# Editing a nanobody against a Planctomycetaceae ABC transporter

The surface this nanobody covers is mostly loops, bordered by a piece of helix and some strand residues, and it mixes charged side chains with small nonpolar patches. It belongs to an ABC transporter from Planctomycetaceae, and the sequence used may be a single domain of that protein.

Target: MKFQLVLQFNGAVISDYDSLVDLESVLIDQIQVDGKTIVDGHDFGSSEMNLFMTVDDPAKVLSQIRTQIEHPLMNRFKAGYRPVSEDGFHAIWPESLHEFSIK

Starting nanobody: DVQLVESGGGLVQPGGSLRLSCAYSGSGYSFVAMDWYRQAPGKERELVAGIAVLYSLGADSTNYADSVKGRFTISRDSAKNTVYLQMNSLKPEDTAVYYCNAFLLYDDDLYDYWGQGTQVTVSS

Co-folded model of the target and the binder:
Amino acid sequence: MKFQLVLQFNGAVISDYDSLVDLESVLIDQIQVDGKTIVDGHDFGSSEMNLFMTVDDPAKVLSQIRTQIEHPLMNRFKAGYRPVSEDGFHAIWPESLHEFSIK
Amino acid sequence: DVQLVESGGGLVQPGGSLRLSCAYSGSGYSFVAMDWYRQAPGKERELVAGIAVLYSLGADSTNYADSVKGRFTISRDSAKNTVYLQMNSLKPEDTAVYYCNAFLLYDDDLYDYWGQGTQVTVSS
């Protein structure tokens, strides 16, 4: 079963577009090579930016990203996931996060 | 209403030390991360050091700019809602206004906040 994993940035992060694109490139280089994860790109909302990935195991991939990737924006996001066949997201990071949505 | 209070800046001779503090206040916020930036006259603002929650009960993740590795140490006191930047072996090129940028989660929204800055001057 495939899932969509989303990293969501807002506030000052959106104002630094180059840093966000650099993070996407790092994820492609260091995470996508596992052959099971696809970095699907990003979009911009009015107050947020979302990075999209297709993954087999959202919790495992998120843990790999948060512990293995060295980048200034690491851990400065919210994260959610959903089965690719479903519309609703499940919040996954930070641990105190109750709901996740794309605006 | 969140407030960030920076302190610890000042004038120091080369080779000296300073400790910057960034205290954040507010009820119902969860700490996620905080970064120290600096900006010297005529230069772009640059990231100096960052700290982020890696595990809820574990160690934090830290990162440093190459120019400060081995001289600066970032740390956090969660009981006091304060992040520190210990700056040792200071050089004239460390002269800048230092800003804290905090990431706090409130009501499922992740907000970032900037302090007003504190001046550090390293001069003989």

Residues are numbered sequentially along each chain, not by an antibody scheme, and CDR1 to CDR3 are the nanobody's binding loops. Every structure and outcome here is a computer prediction, not a measurement. Each mutant is built on, and compared with, the best design so far, called the working design.

Mutant 1. Does V32S/D109Y/L110W retain, exceed or fall short of the starting design's binding? Result: It is predicted to fall far short. In the starting CDR3, Asp109 forms a salt bridge with target Lys103, and Leu110 rests against target Phe77 and Lys78. Binder Val32 only grazes the surface. The mutant cannot be placed reliably, so lost charge and tryptophan's bulk are only possible causes.

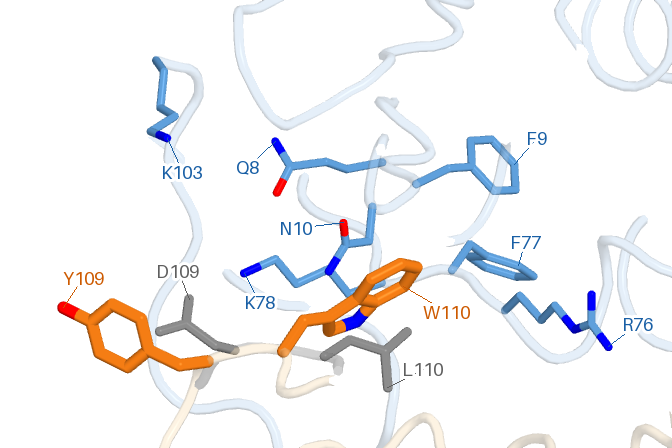
L110W and D109Y near target Asn10, Phe77, Lys78 and Lys103, with old side chains gray, new ones orange and target residues blue. In every panel, a dashed line is a polar contact in that particular model; the text counts only contacts that most of the models share.

Mutant 2. Is Y55M/F103N/D109N a weaker or stronger partner for the target? Result: Much weaker, the prediction suggests. No dependable binding arrangement emerges. Binder Tyr55 only brushes target Thr67, so the likelier costs lie in CDR3, which gives up Phe103's ring against target Arg76 and Asp109's charge opposite target Lys103.

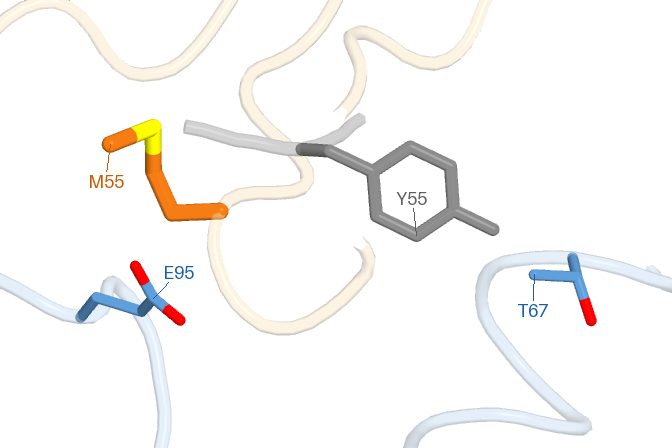
Y55M beside target Thr67 and Glu95.

Mutant 3. How does S30G/L54F/D108Q fare against the working design? Result: It is predicted to fare worse. Binder Phe54 lies against target Arg66 and Thr67 but lacks leucine's backbone hydrogen bond to Arg66. Binder Gln108 keeps most of aspartate's contacts but loses the bond to target His98's side chain, and Gly30 gives up a faint touch on target Ser96. The missing hydrogen bonds may explain the decline.

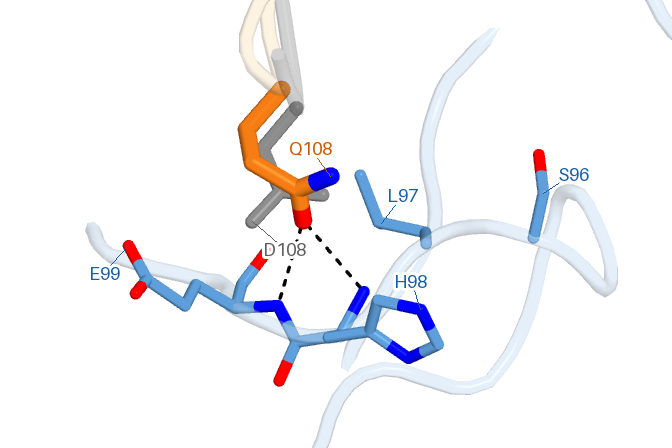
D108Q beside target Ser96, Leu97, His98 and Glu99.

Mutant 4. Would Y55E/D112L bind less well than the working design? Result: No, it is expected to bind better. Binder Glu55 settles against target Trp93 and Glu95, despite sharing the latter's negative charge. Binder Leu112 trades a hydrogen bond to target Ala12's backbone for nonpolar contact with Ala12 and Val13. The added packing may outweigh the repulsion, and both edits carry forward.

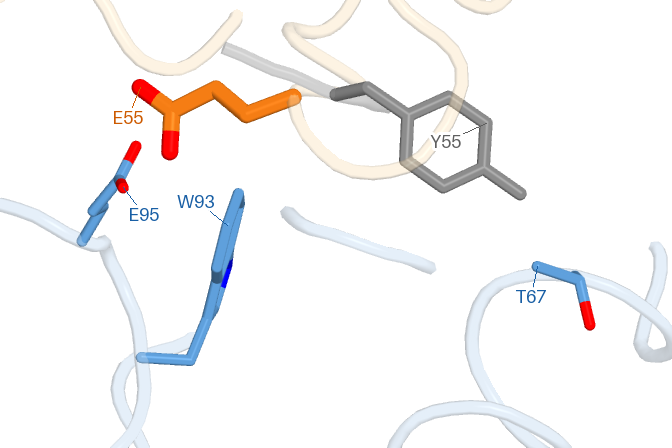
Y55E with target Thr67, Trp93 and Glu95.

Mutant 5. Does V53W/L54R/L104V match, exceed or fall short of the working design's binding? Result: It exceeds it, as modelled. In CDR2, Leu54 by now only skims the target, whereas Arg54 hydrogen-bonds to the backbone of target Arg66 and Thr67 and forms a salt bridge with Glu70. Arginine's reach and charge seem to suit this spot. Binder Trp53 keeps a backbone bond to target Arg66 and adds another to Asn75, while position 104 makes no lasting contact either way. Elsewhere, CDR1 gains hydrogen bonds to target Asn75 and Ser96, and binder Glu55's repulsion disappears. All three edits join the working design.

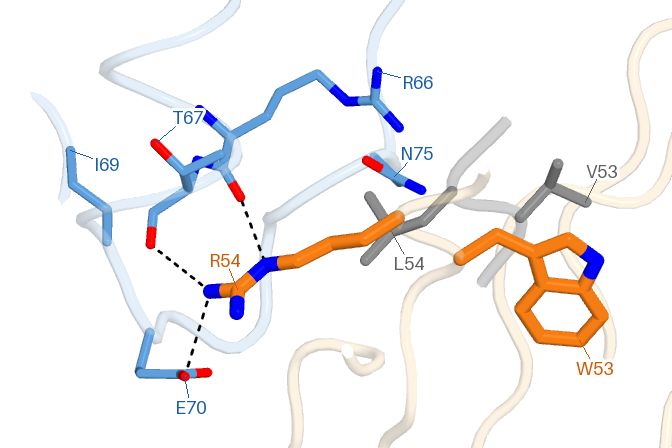
L54R and V53W with target Arg66, Thr67, Glu70 and Asn75.

Mutant 6. Is A52L/L105D a weaker or stronger partner? Result: Far weaker, by prediction. Binder Ala52 fits against target Met74 and Asn75, and binder Leu105 covers target Pro94, Ser96 and Leu97. The mutant finds no convincing fit. Leucine may crowd the first site, while aspartate would bring a charge to a partly nonpolar patch at the second.

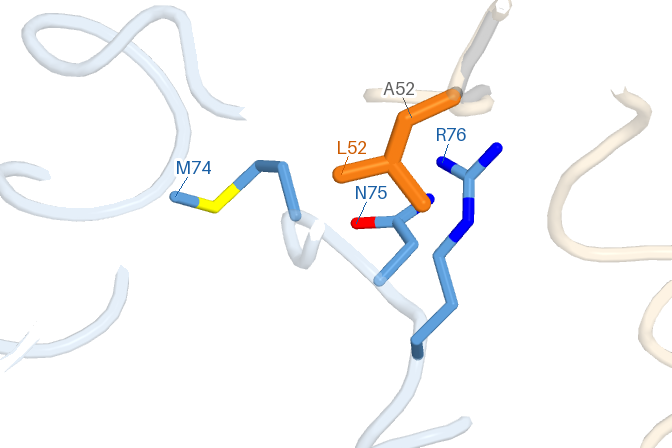
A52L, overlaid on the earlier design's pose, near target Met74, Asn75 and Arg76.

Mutant 7. How does A33S/D109L/Y111V compare with the working design? Result: It fares far worse in the computation. Binder Asp109 now pairs with target Lys78, a salt bridge leucine cannot make, and serine adds polarity where binder Ala33 meets target Arg76. Binder Tyr111 has no persistent contact to lose. With the mutant's placement uncertain, any explanation is tentative.

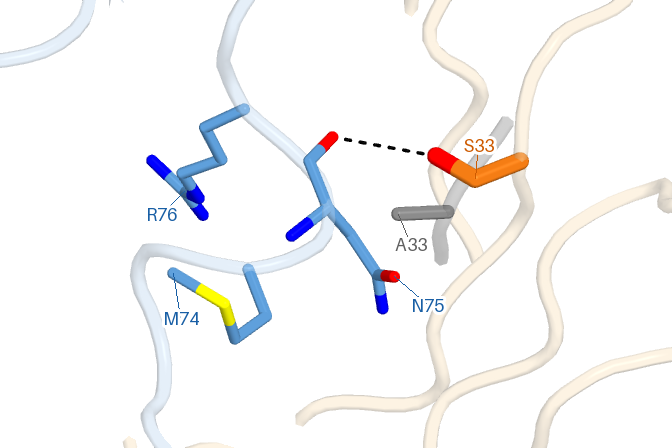
A33S near target Met74, Asn75 and Arg76.

Mutant 8. Would R54H/Y111R bind less well than the working design? Result: Yes, it is predicted to bind less well. Binder His54 hydrogen-bonds to target Trp93 and Glu95 instead of pairing with Glu70. Framework residues Ser61 and Thr62 also release target Glu70, and binder Asp109 loses its salt bridge. Position 111 still has no steady partner, which suggests the shorter, mostly neutral histidine is the problem.

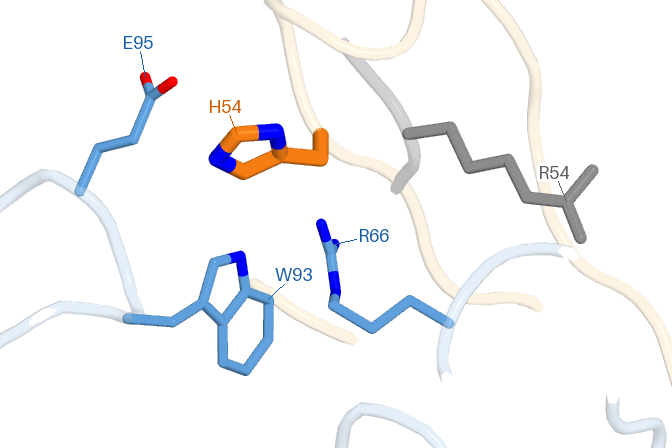
R54H with target Arg66, Trp93 and Glu95, the old binder overlaid on the new pose.

Mutant 9. Does V32N/A33Q/L110W retain, exceed or fall short of the working design's binding? Result: Its computed binding falls far short. Binder Val32 nestles against target Asn75, Trp93 and Pro94, while binder Ala33 and Leu110 both touch target Arg76. Larger or more polar replacements may not fit there, though no trustworthy complex is available to show it.

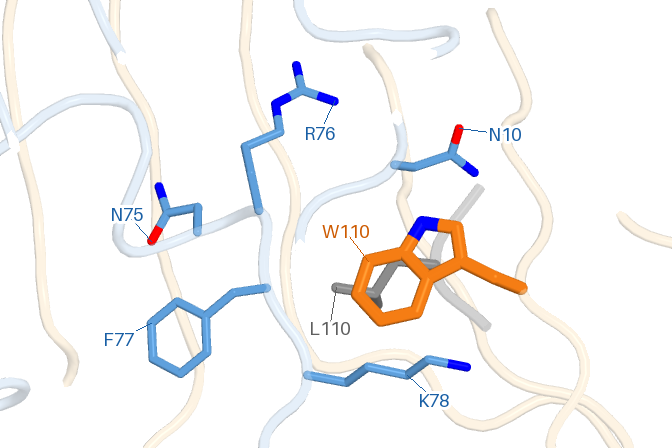
L110W near target Asn10, Arg76, Phe77 and Lys78.

Mutant 10. Does A33L/D108N make a weaker or stronger partner? Result: A much weaker one, as modelled. Binder Leu33 touches target Asn75 as well as Arg76, but its neighbours Val32 and Met34 lose their backbone hydrogen bonds to those residues. Binder Asn108 keeps its bonds to the target backbone but shifts its packing from target Leu97 and His98 to Glu99. Leucine may be wedging CDR1 away, though the lost charge at 108 could also matter.

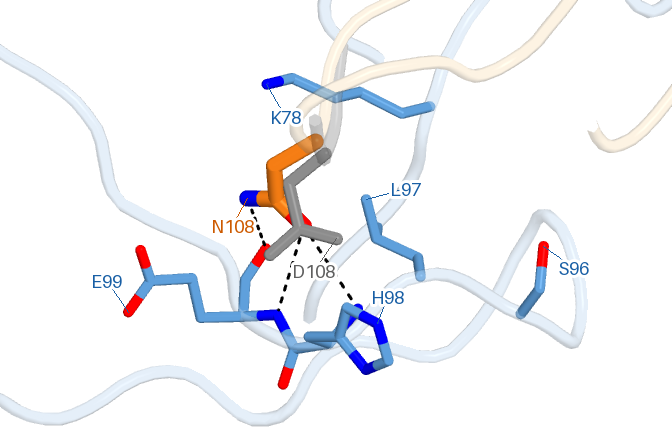
D108N with target Lys78, Leu97, His98 and Glu99.

Mutant 11. How does L57T/F103E/L110A fare? Result: Far worse than the working design, by prediction. Binder Leu57 leans on target Arg66 and Thr67, Phe103 on target Ile14 and Arg76, and Leu110 on target Arg76 and Phe77. Removing so much nonpolar surface plausibly explains why the mutant has no clear resting place.

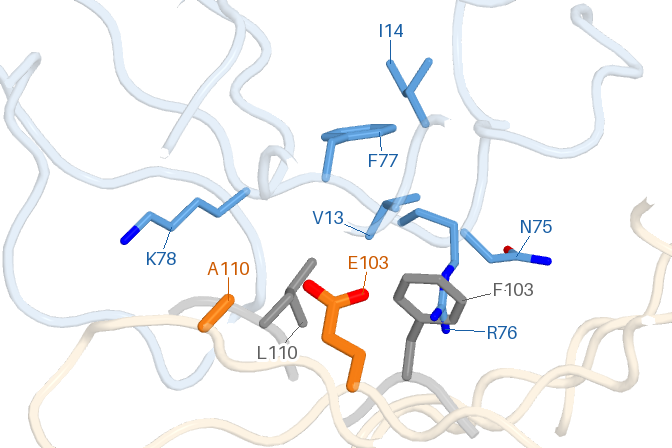
L110A and F103E near target Val13, Ile14, Arg76 and Phe77.

Mutant 12. Would A33G/D35W/L105F bind less well than the working design? Result: Yes, its expected binding is far poorer. The edits remove binder Ala33's methyl group and Asp35's salt bridge from around target Arg76, and enlarge the side chain facing target Pro94, Ser96 and Leu97. Any of these could hurt, and the mutant's geometry is too uncertain to choose among them.

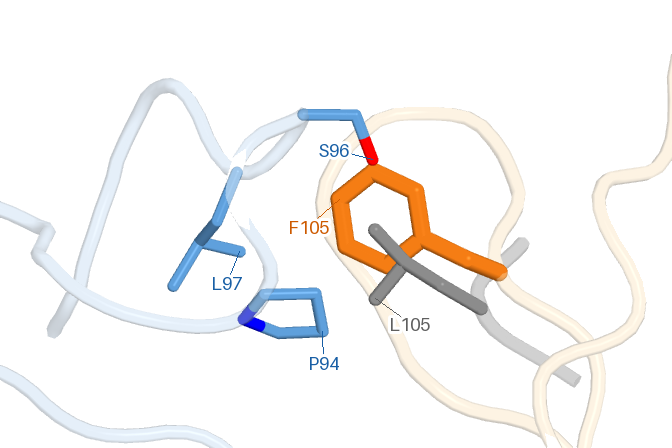
L105F near target Pro94, Ser96 and Leu97.

Mutant 13. Does S30T/D109E/L112D match, exceed or fall short of the working design's binding? Result: It is predicted to exceed it. Binder Glu109 keeps the salt bridge to target Lys78 and, perhaps through its extra length, also reaches Asn10. Binder Thr30 preserves the hydrogen bond to target Ser96, and the restored Asp112 touches target Val13 as leucine does. Binder Phe103 and Leu110 gain contact with target Val13 and Lys78 respectively, although binder Met34 loses its backbone bond. All three edits are kept.

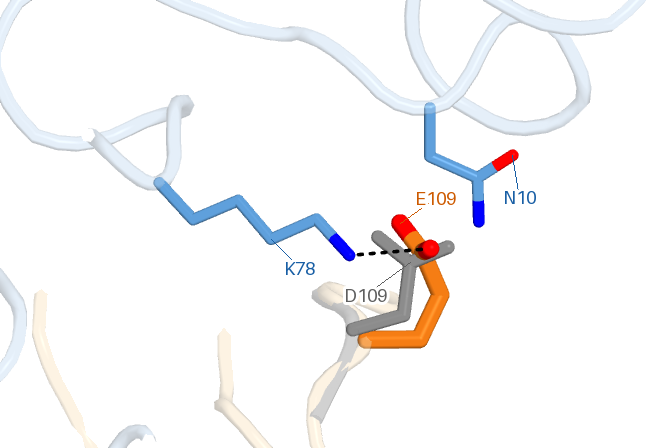
D109E with target Asn10 and Lys78.

Mutant 14. Is L57H/F103Q/D112P a weaker or stronger partner? Result: Far weaker, it appears from the modelling. Binder His57 lets go of target Arg66 and Thr67, and Gln103 leaves target Val13 and Ile14 while staying by Arg76. Binder Pro112 still meets target Val13. The nanobody sits differently and CDR1 loses hydrogen bonds, possibly because the replaced nonpolar side chains help set its position.

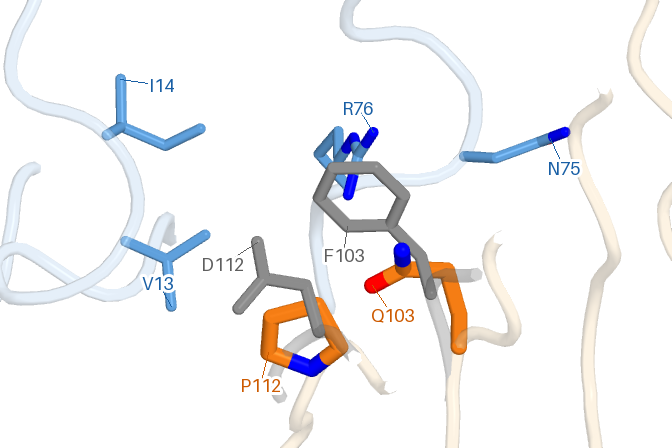
F103Q and D112P with target Val13, Ile14, Asn75 and Arg76.

Mutant 15. How does R54K/F103D fare beside the working design? Result: It is computed to fare far worse. Binder Lys54 keeps arginine's charge but none of its contacts, and Asp103 touches target Asn75 in place of Val13, Ile14 and Arg76. The whole binder moves, so lysine's disengagement could be a consequence of losing the ring at 103.

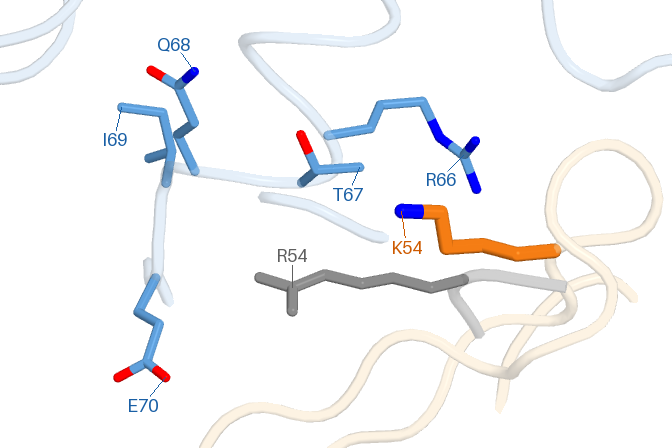
R54K near target Arg66, Thr67 and Glu70.

Mutant 16. Would D35W/G50P/F103L bind less well than the working design? Result: Yes, far less well in the prediction. Binder Trp35 lies against target Arg76 without aspartate's salt bridge, Leu103 misses target Ile14, and Pro50 loses glycine's slight contact with target Arg76. The nanobody repositions, and a new salt bridge from its Asp112 to that arginine apparently does not make up for these losses and CDR1's broken hydrogen bonds.

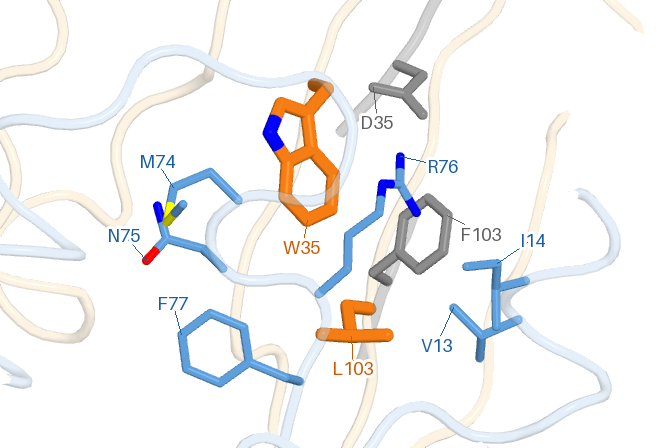
F103L and D35W with target Val13, Ile14 and Arg76.

The best design overall is mutant 13, predicted to bind far better than the start. It carries S30T, V53W, L54R, Y55E, L104V and D109E, with position 112 back at its original aspartate.

Final nanobody: DVQLVESGGGLVQPGGSLRLSCAYSGSGYTFVAMDWYRQAPGKERELVAGIAWRESLGADSTNYADSVKGRFTISRDSAKNTVYLQMNSLKPEDTAVYYCNAFVLYDDELYDYWGQGTQVTVSS

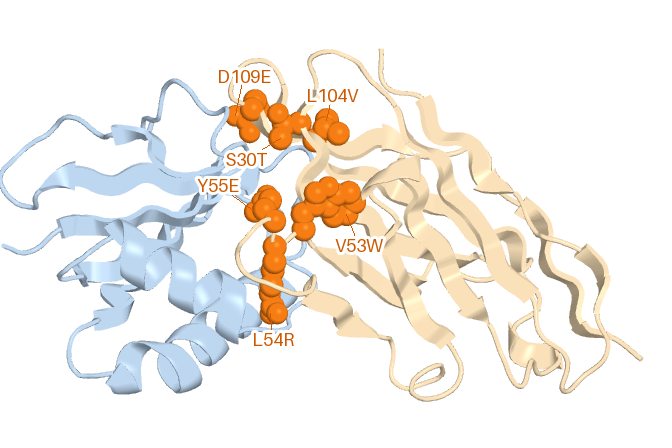
The whole final complex, with the target pale blue, the binder pale orange and side chains that differ from the start as orange spheres.

What does this target want from a binder? Since the edits come in groups, each preference is an inference. The predictions favor surrounding target Arg76 with a small alanine at binder position 33, an aspartate at 35, a phenylalanine at 103 that also covers target Val13 and Ile14, and a leucine at 110. Nearby, they favor compact nonpolar side chains, with binder Val32 and Leu105 against target Pro94 and binder Ala52 against target Met74 and Asn75.

Around this center, they favor arginine at binder position 54 for target Glu70, aspartate at 108 for target His98 and the adjoining backbone, an acid at 109 for target Lys78, and a hydroxyl at 30 for target Ser96. They argue against replacing the binder's Phe103, enlarging or shrinking its Ala33 or Leu110, making its nonpolar contacts polar, and removing its charges at 35, 54, 108 or 109.